# Editing a nanobody against a DUF6922 protein

The target was a DUF6922 domain-containing protein from Bacteroidota, possibly a single domain of a longer chain. Its site combined a helical surface with nearby loops, including the stretch at the N-terminus.

Target sequence: MDLPIRKELFWDINAAELDPVKHRRLIIERVFSLGTLDELRVILQFYGKEIIREEIMKVGYLDPKTFSFVVSYLKIPKTKMTCYIRKQLRPQHWT

Starting nanobody (VHH, 112 residues): EVQLVESGGGLVQAGGSLRLSCVASGITGGLLFMAWYRQPPGNERDWVATIGPGGTFYADSVKGRFTVSRDNAKNTLYLQMNSLEPEDTATYYCWDYTRRIWGQGTLVTVSS

A model of the two together, with the target as the first chain:
Amino acid sequence: MDLPIRKELFWDINAAELDPVKHRRLIIERVFSLGTLDELRVILQFYGKEIIREEIMKVGYLDPKTFSFVVSYLKIPKTKMTCYIRKQLRPQHWT
Amino acid sequence: EVQLVESGGGLVQAGGSLRLSCVASGITGGLLFMAWYRQPPGNERDWVATIGPGGTFYADSVKGRFTVSRDNAKNTLYLQMNSLEPEDTATYYCWDYTRRIWGQGTLVTVSS
């Protein structure tokens, strides 16, 4: 992959097959969750904010700190986040 | 059929300039994620520059001398190469990340 992002973030994919367009949702998710600020700057510069917003809304899970950052920074209503919607639909113990 | 055709290569003296073009045919949706690569004689293909919707990136060896740009109205990717050095001698290829296709290449020879 020809972006300056640590390949160690993608332990589940062969590094030779990691593609910044094909795997953009995974790359965006991993950099927001685990990346450095420099790596975040890289994906913002490469994809642009609109593509990042579109992809991050479709991610199935974000940890609470990452979720809060994404919603605030990218100005996405939490009701548009797939990970938020899925969490609201899960049965709660004794409801 | 989607095709990428590079042009603009040739023989140039060290210190000179060239502008390469990569024209895409048979496409819809524009040239969003593109790159230039080069293959020096007898060597592997090396990354040169990348352009996406948010910006551009360059290999350290070309930073400040080369500029990648695009004109989506013409479905054309450009590489402006200034201050050329003999080490820039290579066949230059464009790459479309979205469609996963290479161009045919254009030869650049930089003489001392």

Nothing here was measured: the structures and outcomes are all computer predictions. Residues are numbered sequentially along each chain, not by an antibody scheme. In each round, a script edited the best design so far, called the incumbent.

## Round 1: p.Gly54Ser

Gly54, in the binder's CDR2 loop, made backbone-to-backbone hydrogen bonds with target Gln45 and Phe46. With serine, computed binding went up, and the edit was kept. Ser54 rested against Gln45 instead, while binder Pro53 slipped off target Ile51. These contacts do not readily explain the gain.

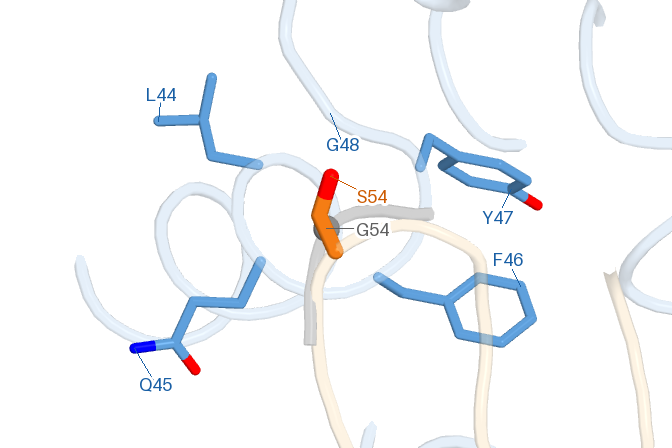
The p.Gly54Ser edit near target Gln45 and Phe46, with the old side chain gray, the new one orange and target residues blue. Here and below, any dashes link polar atoms that lie close in one sampled model; only those that persist from model to model count as bonds in the text.

## Round 2: p.Thr50Trp

Thr50 in CDR2 lay against target Phe46. The tryptophan variant ranked lower and was dropped. It reached target Leu3, Gln45 and Phe46, but binder Phe57 lost Leu3 and Phe46, suggesting that the large ring displaced a useful neighbor.

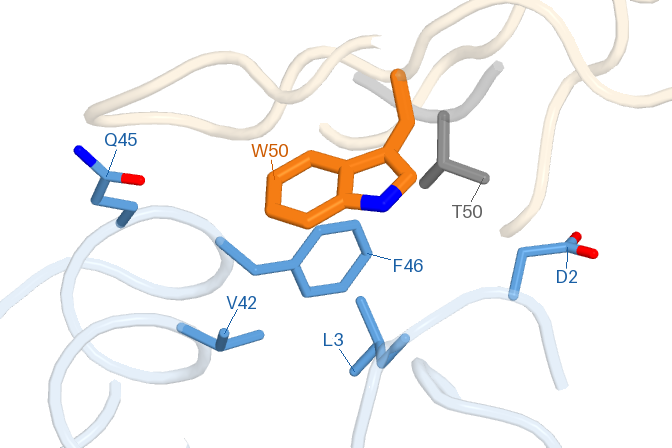
The p.Thr50Trp edit beside target Leu3, Gln45 and Phe46.

## Round 3: p.Pro53Leu

Pro53 in CDR2 only grazed target Phe46, Tyr47 and Ile51. Leucine ranked higher and joined the incumbent. It packed against Tyr47 and formed a backbone hydrogen bond with Phe46, while binder Ser54 bonded to the backbone of target Gln45. Unlike proline, leucine has a backbone NH to donate, which may have helped the loop pair with the target.

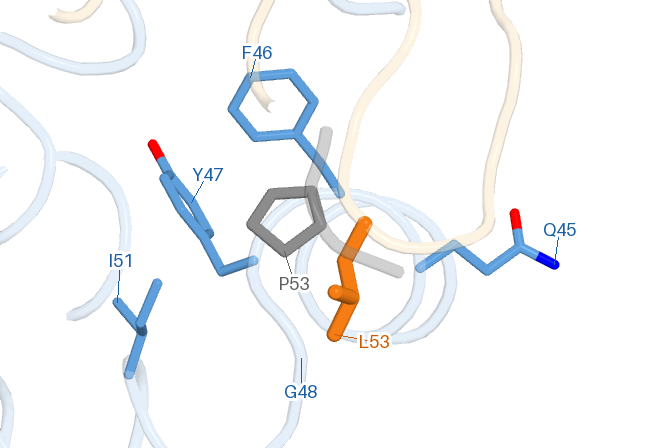
The p.Pro53Leu edit with target Phe46, Tyr47 and Ile51.

## Round 4: p.Phe57Met

The ring of CDR2's Phe57 touched target Leu3, Pro4, Val42 and Phe46. Methionine left computed binding about level, so the incumbent stayed. Met57 kept Val42 and Phe46 and exchanged the N-terminal contacts for target Gln45, apparently an even trade.

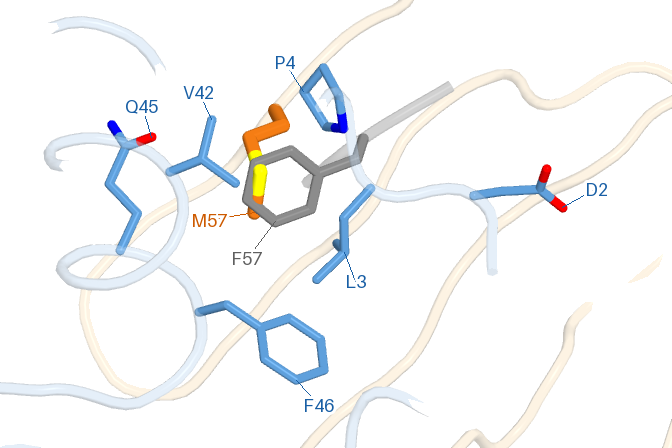
The p.Phe57Met edit among target Leu3, Pro4, Val42, Gln45 and Phe46.

## Round 5: p.Gly52Phe

Gly52 in CDR2 sat just within reach of target Gln45 and Phe46. Computed binding went down sharply, and glycine stayed. The variant could not be placed reliably on the target, perhaps because the loop had no room for a ring or needed glycine's flexibility.

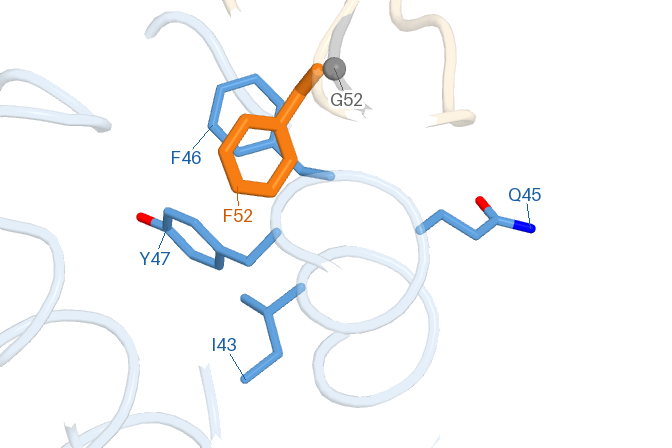
The p.Gly52Phe variant laid onto the earlier design's pose, near target Gln45 and Phe46.

## Round 6: p.Ser54Gly/p.Phe57Met

In CDR2, Ser54 hydrogen-bonded to the backbone of target Gln45, and Phe57 covered target Leu3, Pro4, Val42 and Phe46. The double edit ranked higher and became the incumbent. Gly54 kept a backbone bond to Gln45, binder Thr56 gained one to the same residue, and Met57 met Val42, Gln45 and Phe46. Binder Leu53 and Tyr97 also reached target Ile51 and Phe46, respectively.

Methionine alone had been neutral and serine had helped earlier, so the preference at position 54 seemed to depend on its neighbors.

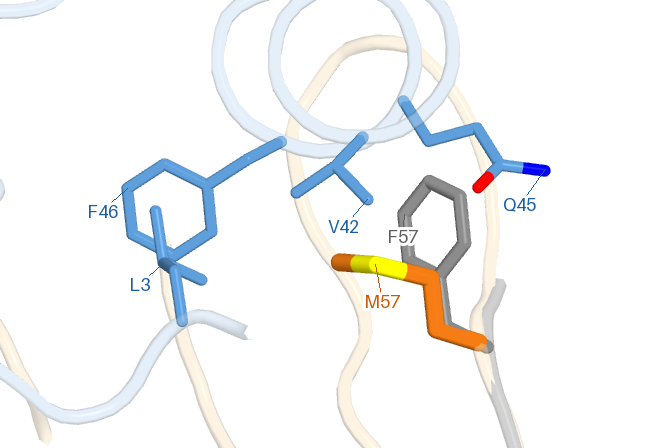
The p.Phe57Met edit near target Val42, Gln45 and Phe46, with the old binder laid onto the new pose.

## Round 7: p.Thr50His/p.Arg100Asn

Binder Thr50 touched target Phe46, while Arg100 in CDR3 formed a salt bridge with target Asp19. This pair ranked far lower and was discarded. His50 still touched Phe46, and Asn100 hydrogen-bonded to Asp19, but binder Met57 lost Phe46 and binder Tyr97 lost target Asp2. Crowding or the missing charge could have been responsible; neither edit was tried alone.

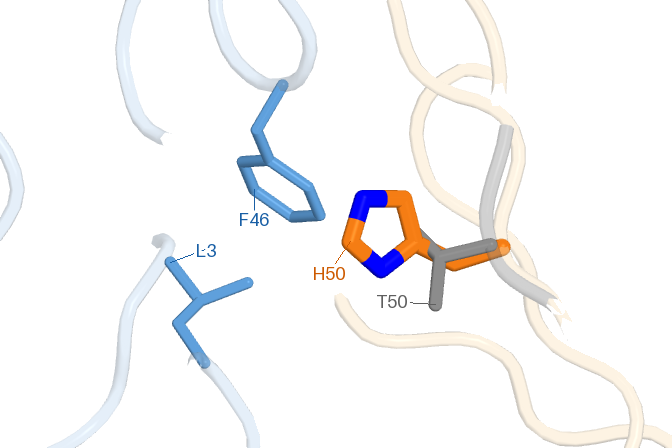
The p.Thr50His edit beside target Leu3 and Phe46.

## Round 8: p.Phe33Tyr

Phe33 in CDR1 nestled against target Val21 and Phe46. The ranking hardly moved with tyrosine, which was not adopted. Tyr33 made the same contacts, so its hydroxyl probably added little to the ring.

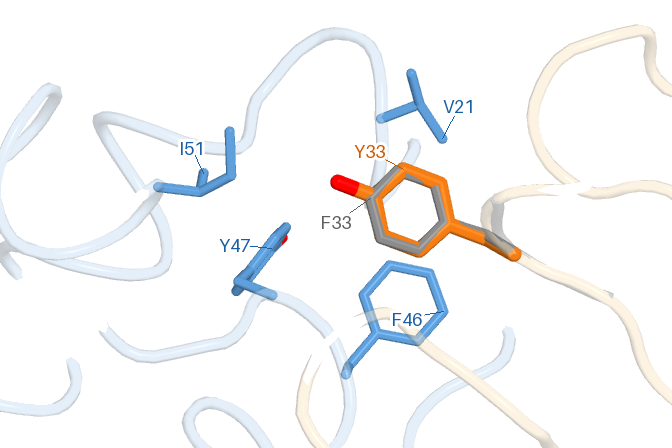
The p.Phe33Tyr edit with target Val21 and Phe46.

## Round 9: p.Thr56Ala

CDR2's Thr56 used its backbone to hydrogen-bond to target Gln45. Alanine ranked about the same, leaving the incumbent in place. The bond survived, as might be expected of one that did not involve the threonine side chain.

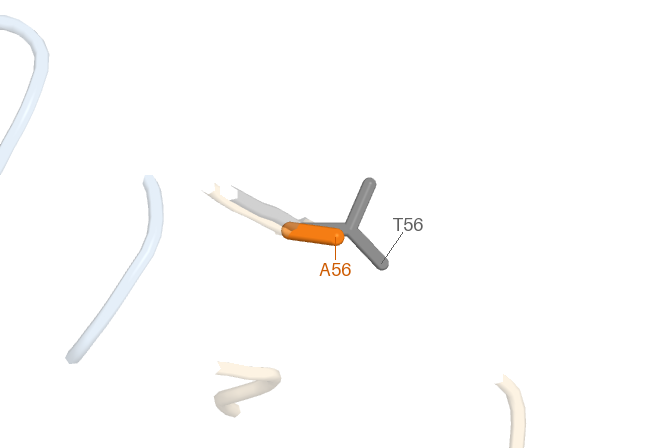
The p.Thr56Ala edit, with no target residue close enough to be drawn.

## Round 10: p.Tyr97Val/p.Thr98Trp

In CDR3, Tyr97 contacted target Asp2, Pro20 and Phe46, while Thr98 merely brushed target Val21. Together the edits sent computed binding far down, and neither was kept. The nanobody adopted a different pose, with Trp98 against target Met1, Leu3, Pro20 and Phe46 and Val97 lacking a consistent partner. The new packing apparently could not replace the old arrangement.

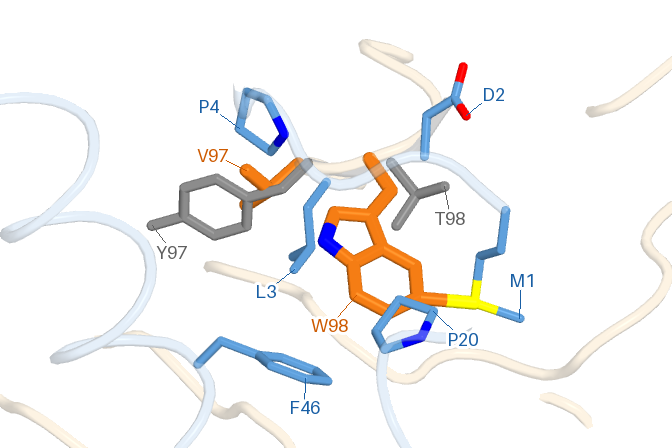
The p.Tyr97Val/p.Thr98Trp edits near target Asp2, Pro20 and Phe46, with the old binder laid onto the new pose.

## Round 11: p.Tyr97Val

Here valine alone replaced binder Tyr97, the ring spanning target Asp2, Pro20 and Phe46. The design ranked far lower and was set aside. No dependable pose emerged. This edit was therefore damaging even without Trp98, probably because valine was too short to bridge those parts of the site.

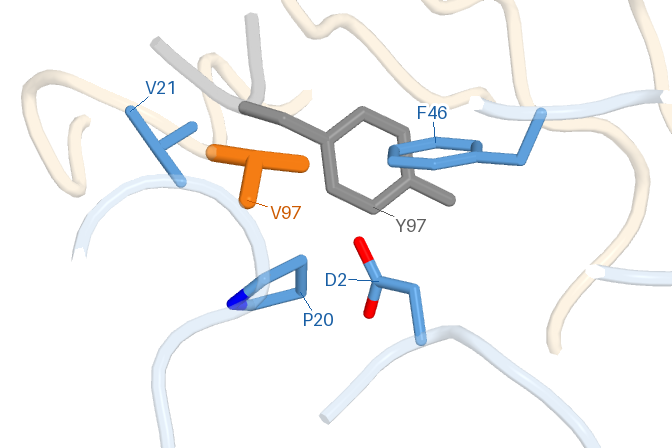
The p.Tyr97Val edit with target Asp2, Pro20 and Phe46.

## Round 12: p.Gly54Gln

Binder Gly54 was paired, backbone to backbone, with target Gln45. Computed binding went down with glutamine, so glycine remained. Gln54 kept that bond, touched target Gly48 and bonded to the backbone of target Lys49. However, binder Thr56 and Met57 both lost Gln45, suggesting that the longer side chain pulled the loop out of position.

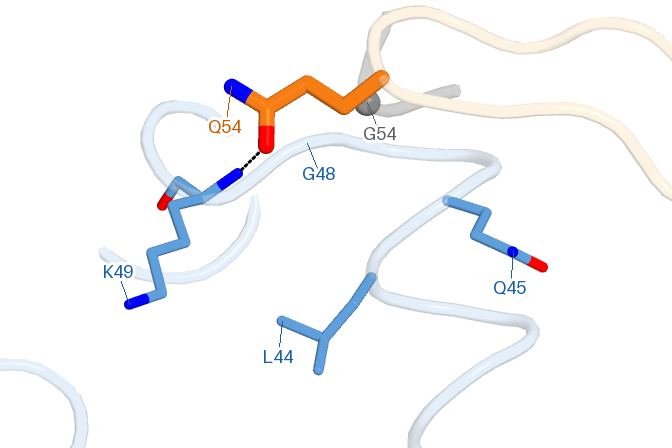
The p.Gly54Gln edit near target Gln45, Gly48 and Lys49.

## Round 13: p.Arg100His

Arg100 in CDR3 held the salt bridge to target Asp19. Histidine made no clear difference to the ranking and was not carried forward. It hydrogen-bonded to Asp19, implying that the salt bridge was dispensable. That casts some suspicion on His50 in round 7, although asparagine need not behave like histidine.

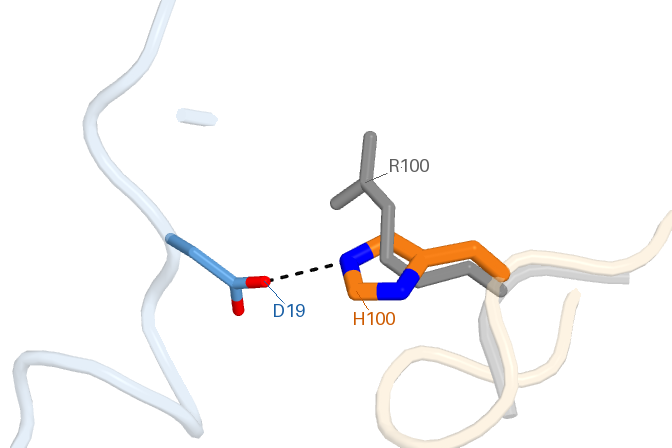
The p.Arg100His edit beside target Asp19.

## Round 14: p.Thr50Pro

Proline replaced binder Thr50, which leaned on target Phe46. Computed binding fell steeply, and the edit was rejected. Pro50 touched target Leu3 instead, and binder Tyr97 lost target Asp2. Proline may have distorted the strand leading into CDR2.

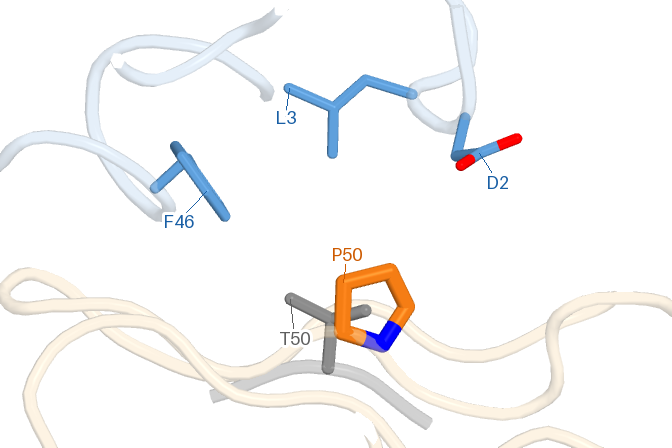
The p.Thr50Pro edit with target Asp2, Leu3 and Phe46.

## Round 15: p.Leu53Arg/p.Tyr97Glu

Binder Leu53 bonded to the backbone of target Phe46 and touched target Ile51; binder Tyr97 lay across target Asp2, Pro20 and Phe46. The charged pair ranked far below the incumbent and was dropped. In a shifted pose, Arg53 kept the backbone bond and met target Tyr47. Glu97 formed a salt bridge with target Arg24 but sat near the like charge of target Glu55. Losing the tyrosine was a plausible cause, given round 11, though arginine's share is unknown.

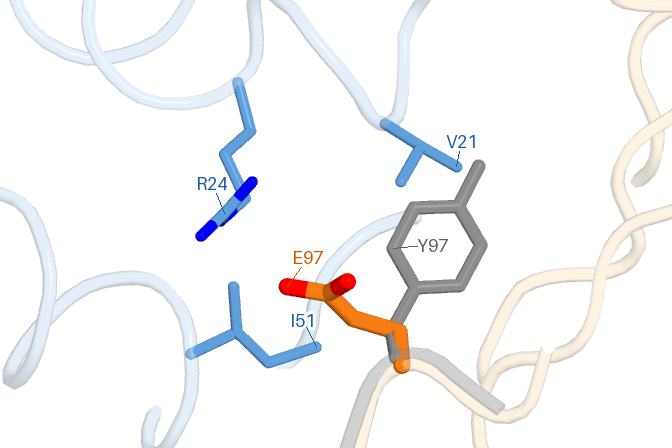
The p.Tyr97Glu edit near target Val21, Arg24 and Ile51, with the old binder laid onto the new pose.

## Round 16: p.Phe33Ile

CDR1's Phe33 bridged target Val21 and Phe46. Isoleucine ranked lower and was not kept. It held Phe46 but lost Val21. Since tyrosine had been tolerated, the position probably needed an aromatic ring's reach as well as hydrophobicity.

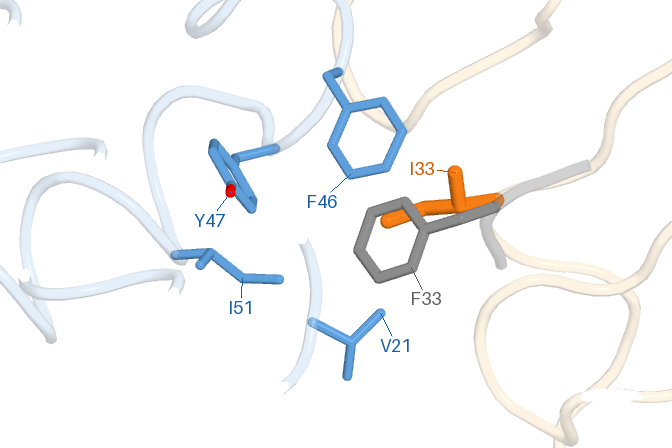
The p.Phe33Ile edit beside target Val21 and Phe46.

## The final design: p.Pro53Leu/p.Phe57Met

The best design came from round 6. With position 54 back to glycine, it differed from the start only by p.Pro53Leu/p.Phe57Met. It ranked far higher than the starting nanobody, and its interface was predicted with confidence.

Final sequence: EVQLVESGGGLVQAGGSLRLSCVASGITGGLLFMAWYRQPPGNERDWVATIGLGGTMYADSVKGRFTVSRDNAKNTLYLQMNSLEPEDTATYYCWDYTRRIWGQGTLVTVSS

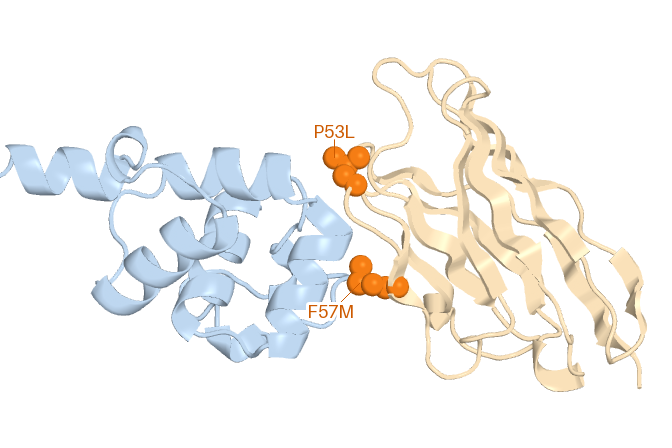
The final complex, with the target pale blue, the binder pale orange and the side chains changed by p.Pro53Leu/p.Phe57Met as orange spheres.

## What this target wants from a binder

The predictions favored surrounding target Phe46 with binder residues 33, 50, 57 and 97. That meant an aromatic ring at 33, compact threonine at 50, a hydrophobic side chain at 57, and tyrosine at 97 reaching toward target Asp2 and Pro20.

They also favored a CDR2 backbone that hydrogen-bonded to target Gln45 and Phe46 through binder positions 53 to 56, best achieved with Leu53, Gly54 and Met57 together. Position 56 tolerated alanine, and either arginine or histidine at 100 served target Asp19.

The predictions argued against bulk or proline at binder position 50, a ring at 52, glutamine at 54, isoleucine at 33 and loss of the tyrosine at 97. A side chain's new contacts were worth little when its neighbors lost their hold on target Gln45 and Phe46.